# Design review: a nanobody against MntR

The nanobody covers a surface of the bacterial transcriptional regulator MntR that is built from a helix end, a short glycine–phenylalanine loop, neighbouring methionine-bearing strands and one face of another helix. The complexes described here are computer models, and every binding outcome is a prediction drawn from them, not a measurement.

Target sequence: MYESGEDYLEAILRLQLENGFVRSVDVAHKLAVSRPSVSRAMGLLEKDGYIEFSMGNMIKLTEQGQKVAEDIYGRHKLLTAFLQKITGVPEDQAEENACRVEHDIDPDIVAGISKWMEENGGSADGSAEK

Starting nanobody: QVQLVESGGGLVQAGGSLRLSCAASGRTSSIISMGWFRQAPGKEREFVAVVYWRGGSTDYAHSVKGRFTISRDNAKNTVYLQMNSLKPEDTAVYYCAVPASIGPLLTKYYWGQGTQVTVSS

Residues are numbered sequentially along each chain, not by an antibody scheme. In the starting model, the binder's Ile32, Ser33 and Tyr52 gather around target Asn19, while its Pro99 and Tyr109 cover target Gly20 and Phe21. Framework residues Phe37, Phe47 and Trp111 lie over the target's Met55–Met58 stretch. Binder Asp59 pairs with target Arg23, and Leu105 in CDR3 reaches the target helix carrying Gln66, Glu70 and Tyr73.

Each trial modifies the working design, meaning the best so far, and is compared with it.

## Trial 1: I32N

I32N leaves predicted affinity about level with the working design. In CDR1, isoleucine rests against target Asn19. Asparagine keeps that contact and adds a hydrogen bond to the backbone of target Glu18. Other hydrogen bonds appear, but those from binder Phe47 to target Met55 and binder Tyr109 to target Gly20 disappear, so gains and losses may cancel. The substitution is not kept.

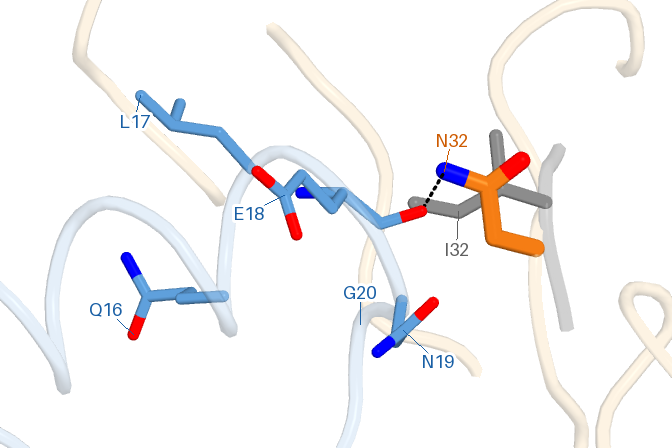
I32N beside target Glu18 and Asn19, with the old side chain gray, the new one orange and target residues blue. Only one of the repeated predictions is pictured each time, with dashes for its possible hydrogen bonds; some don't hold up in repeat predictions, and the text doesn't count them.

## Trial 2: Y52W, A97Y and P99S

The binder is altered by Y52W, A97Y and P99S, and its modelled grip loosens. Trp52 keeps tyrosine's contact with target Asn19, bonds to its backbone and reaches Phe21. Tyr97 meets target Phe21 and Met58, where alanine only grazes Phe21. Both Tyr97 and Ser99 bond to the target's Gly20 backbone, but serine gives up proline's contact with Phe21.

Framework Phe47 also loses its hold on target Met55 and Met58, suggesting that added bulk unsettles the neighbouring fit. The set is dropped.

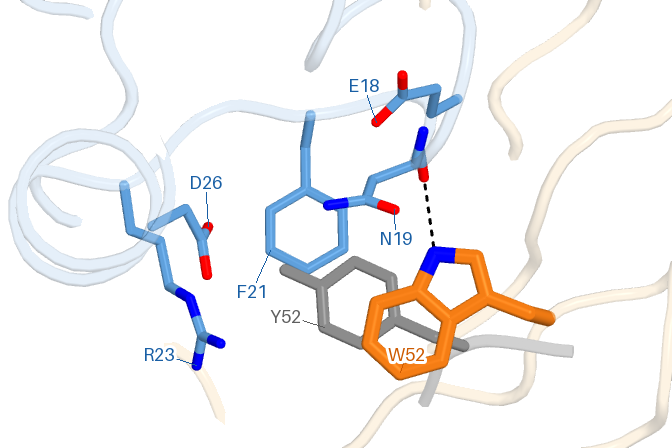
Y52W with target Asn19, Phe21 and Arg23.

## Trial 3: I32N, M34P and Y109K

The I32N, M34P and Y109K variant is predicted to bind far worse than the working design. No reliable complex emerges, so only the old contacts offer clues. Lysine removes the Tyr109 ring that lies against target Gly20, Phe21 and Lys60, and could repel that lysine. Binder Met34 scarcely reaches the target, but proline there may disturb the fold. Since I32N alone is roughly neutral, the other two are likelier causes. None is kept.

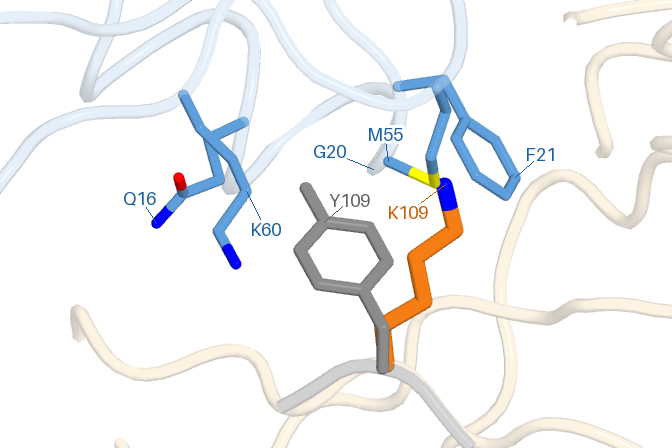
Y109K laid onto the earlier design's pose, near target Gly20, Phe21 and Lys60.

## Trial 4: Y52F, L105Y and T107Y

With Y52F, L105Y and T107Y introduced, predicted affinity falls. Phe52 still touches target Asn19. Tyr105 retains leucine's contacts, adds target Leu13 and Leu17, and hydrogen-bonds to Lys77. Tyr107 keeps threonine's contact with target Gln16 and adds Leu17. Binder Tyr109 no longer rests against target Gly20, but the otherwise richer contacts do not explain the decline. The working design is unchanged.

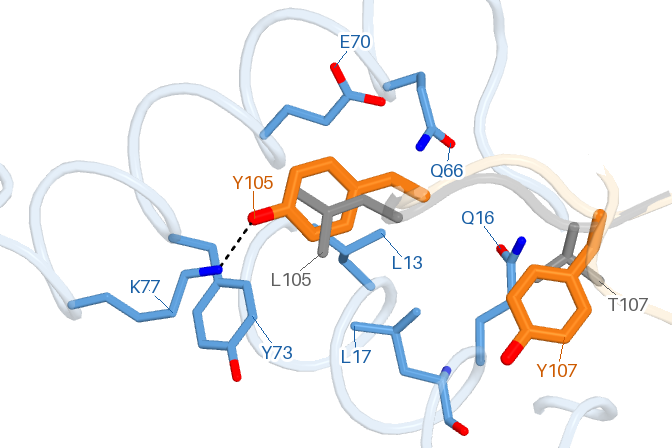
L105Y and T107Y among target Gln16, Leu17, Glu70, Tyr73 and Lys77.

## Trial 5: Y52F, D59Y and T107E

What Y52F, D59Y and T107E do is sharply reduce predicted binding. The variant cannot be placed with confidence. Tyrosine at CDR2 position 59 cannot reproduce aspartate's salt bridge to target Arg23, glutamate brings a charge where binder Thr107 meets target Gln16, and Phe52 lacks a hydroxyl beside target Asn19. The lost salt bridge is a plausible cause, though not isolated. All three are discarded.

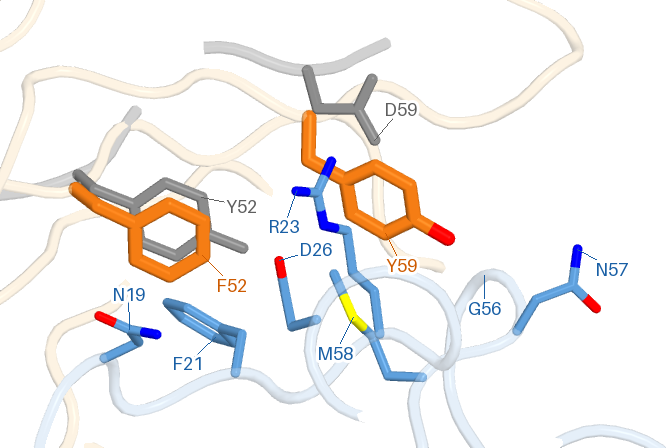
Y52F and D59Y with target Asn19, Arg23 and Asp26.

## Trial 6: L106P

L106P leaves computed affinity greatly diminished, and the binding geometry becomes uncertain. Leu106 lies against target Gln66, which also hydrogen-bonds to the backbone of binder Leu105. Proline removes a backbone NH and restricts the chain, so it may bend this part of CDR3 away from the helix. Leucine stays.

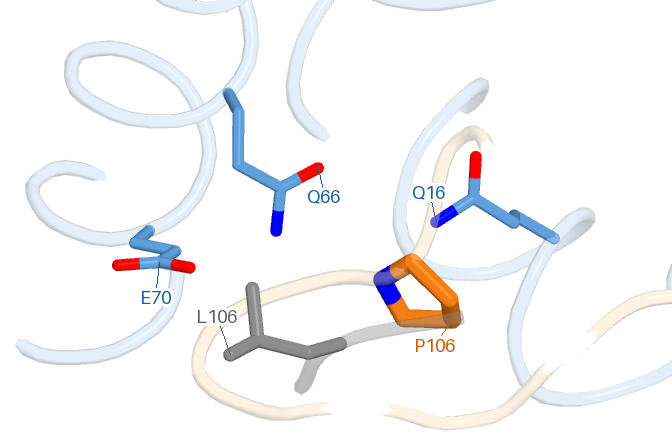
L106P laid onto the earlier design's pose, with target Gln16, Gln66 and Glu70.

## Trial 7: S33D

The binder takes S33D, and its predicted grip is much loosened. Ser33 in CDR1 hydrogen-bonds to the backbone of target Asn19 and touches Phe21, whereas the variant has no dependable placement. Aspartate is larger, charged and normally unable to donate a side-chain hydrogen bond, probably a poor match for this close approach to the target backbone. Serine stays.

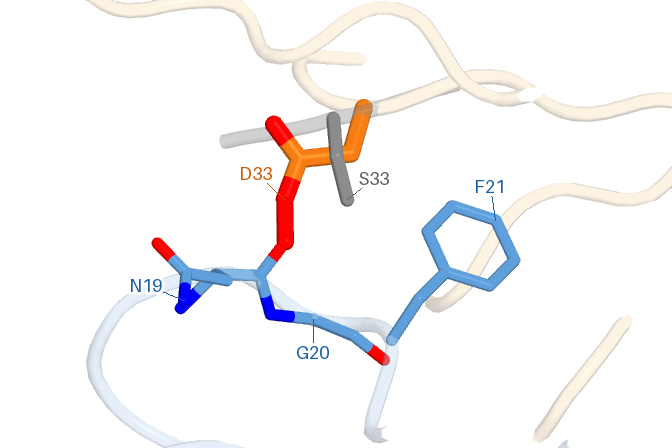
S33D beside target Asn19, Gly20 and Phe21.

## Trial 8: R54K, G55S and K108E

Set against the working design, the R54K, G55S and K108E variant is predicted to bind better. None of these CDR2 and CDR3 positions makes a steady target contact, before or after. Elsewhere, binder Arg45 gains contact with target Met55 and binder Ala97 with target Phe21, while binder Ser33 leaves Phe21 and Phe47 loses its backbone bond to Met55.

The effect may come indirectly through loop shape or overall charge, but the contacts do not settle this or single out a substitution. All three enter the working design.

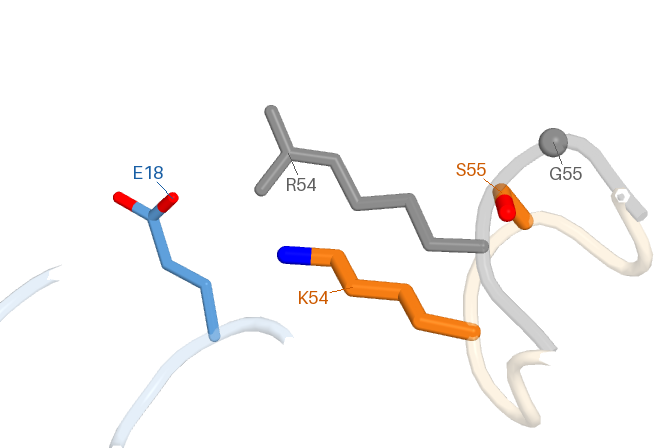
R54K and G55S with target Glu18.

## Trial 9: P104G

With P104G in place, modelled affinity falls. Pro104 has no lasting target contact. Glycine forms a backbone hydrogen bond to target Gln66, while binder Leu105 loses its own. Binder Leu106 gains target Gln16 and Leu17, but Ala97 loses target Phe21 and Arg45 loses a backbone bond to target Gly56. Proline may help by holding CDR3 in shape, and it is retained.

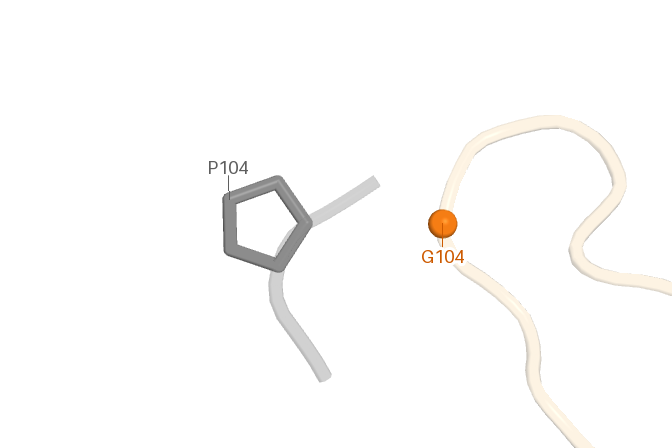
P104G, with the old binder laid onto the new pose.

## Trial 10: D59Q, V98H and Y109Q

The effect of D59Q, V98H and Y109Q is a large drop in predicted binding. No trustworthy arrangement is found. Neutral Gln59 forfeits the charge pairing with target Arg23, and Gln109 lacks the ring that covers target Gly20 and Phe21. Histidine adds bulk where binder Val98 only brushes Phe21. Any of these could contribute, and none is carried forward.

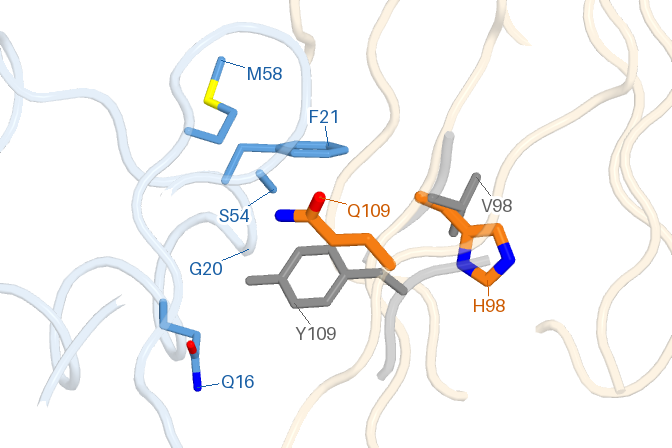
Y109Q and V98H near target Gln16, Gly20 and Phe21.

## Trial 11: D59E, A97G and P99D

After D59E, A97G and P99D, expected affinity is diminished. Glu59 preserves the salt bridge to target Arg23, but Gly97 loses most of alanine's contact with target Phe21. Asp99 sits against target Gly20 and Phe21, as proline does, and bonds to the Phe21 backbone. Among other shifts, binder Tyr109 and Arg45 lose their hydrogen bonds to target Gly20 and Gly56, respectively. Thinner nonpolar cover and a partly buried charge may outweigh the gains. The set is dropped.

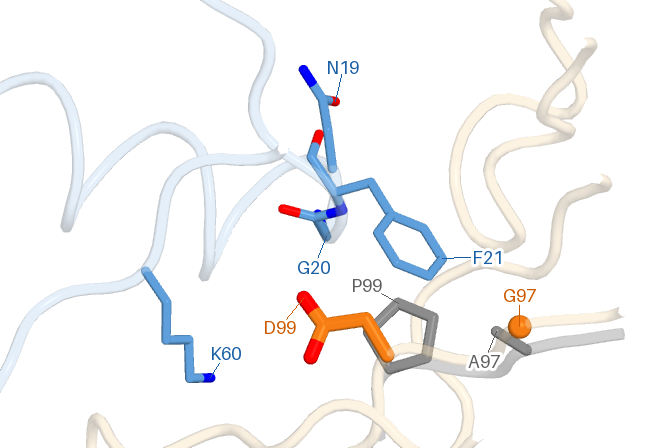
P99D and A97G with target Gly20 and Phe21.

## Trial 12: P99A

The binder is altered by P99A, and its predicted grip tightens. Alanine keeps proline's contacts with target Gly20 and Phe21. Binder Ile32, Leu105 and Leu106 pick up target Gly20, Leu17 and Gln66, respectively, while binder Val50 leaves Phe21 and Thr107 leaves Gln16. A smaller, still nonpolar residue with a freer backbone may let the loops settle more comfortably. P99A joins the working design.

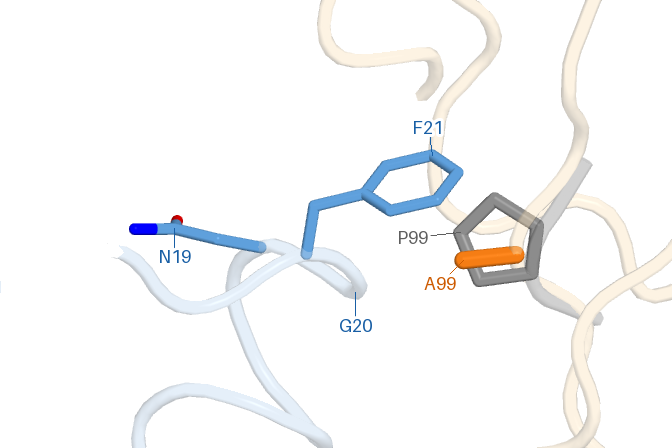
P99A beside target Asn19, Gly20 and Phe21.

## Trial 13: I32L, A99R and Y109Q

The I32L, A99R and Y109Q variant is computed to bind far worse than the working design. Leu32 keeps target Gly20 but loses Asn19. Arg99 retains alanine's contacts and adds a hydrogen bond to target Gln16. Gln109 touches only target Phe21, giving up tyrosine's contacts with Gly20 and Lys60 and its bond to the Gly20 backbone. Framework contacts also rearrange. Losing the ring and crowding position 99 are both plausible causes. None of the three is kept.

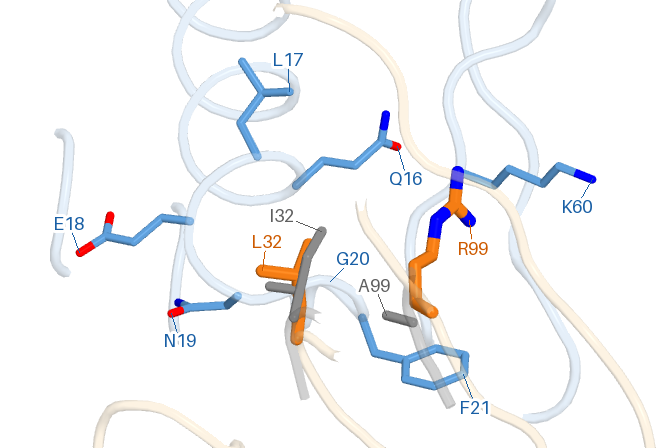
I32L and A99R with target Gln16, Asn19, Gly20 and Phe21.

## Trial 14: S33G, Y52D and Y109R

With S33G, Y52D and Y109R introduced, predicted affinity falls steeply, and the new contacts cannot be read reliably. Gly33 lacks the hydroxyl that bonds to target Asn19, and Asp52 replaces the ring resting on that residue with a charge. Arg109 swaps another ring for a positive charge near target Lys60. Several supports around one loop are probably lost together. The working design stands.

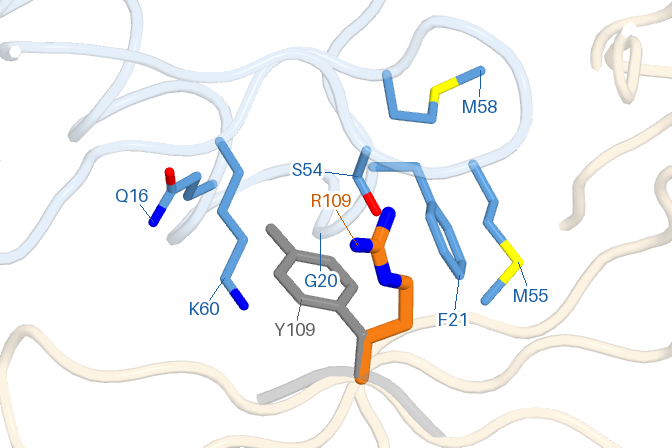
Y109R laid onto the earlier design's pose, near target Gly20, Phe21 and Lys60.

## Trial 15: S33I

What S33I does is greatly reduce expected binding. No convincing complex is obtained. Isoleucine cannot make serine's side-chain hydrogen bond to the target's Asn19 backbone, and its branching may crowd the loop. Together with S33D, this suggests that the site suits a small hydrogen-bond donor. Serine is retained.

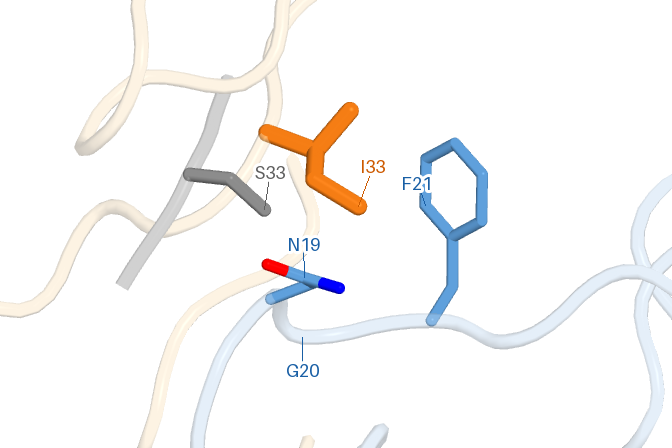
S33I beside target Asn19, Gly20 and Phe21.

## The resulting design

The best design carries R54K, G55S, P99A and K108E. It is predicted to bind far better than the starting nanobody, and its interface is modelled with confidence.

Final sequence: QVQLVESGGGLVQAGGSLRLSCAASGRTSSIISMGWFRQAPGKEREFVAVVYWKSGSTDYAHSVKGRFTISRDNAKNTVYLQMNSLKPEDTAVYYCAVAASIGPLLTEYYWGQGTQVTVSS

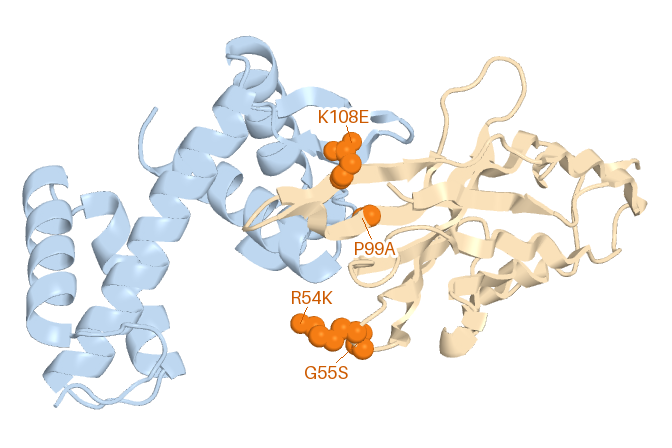
The whole final complex, with the target pale blue, the binder pale orange and side chains that differ from the start as orange spheres.

## What MntR wants from a binder

The predictions favor a close fit around target Asn19, Gly20 and Phe21. On the binder, that means serine at 33, small nonpolar side chains at 97 and 99, and tyrosine at 52 and 109. Single substitutions support Ser33 and Ala99. Every variant lacking Tyr109 is predicted to bind far worse, although each carries other changes too.

Around this centre, the favored model has an acidic residue at 59 facing target Arg23, and framework Phe37, Arg45, Phe47 and Trp111 over the target's Met55–Met58 stretch. Binder Leu105 and Leu106 meet the Gln66 helix, with Pro104 apparently shaping their loop. Lys54, Ser55 and Glu108 are favored as a group despite making no steady contact.

The predictions argue against aspartate or isoleucine at 33, glycine at 104 and proline at 106. Less directly, they disfavor polar or charged residues at 99, loss of the ring at 109 and loss of the charge at 59. Larger aromatics and extra hydrogen bonds add contacts in several variants without improving predicted binding.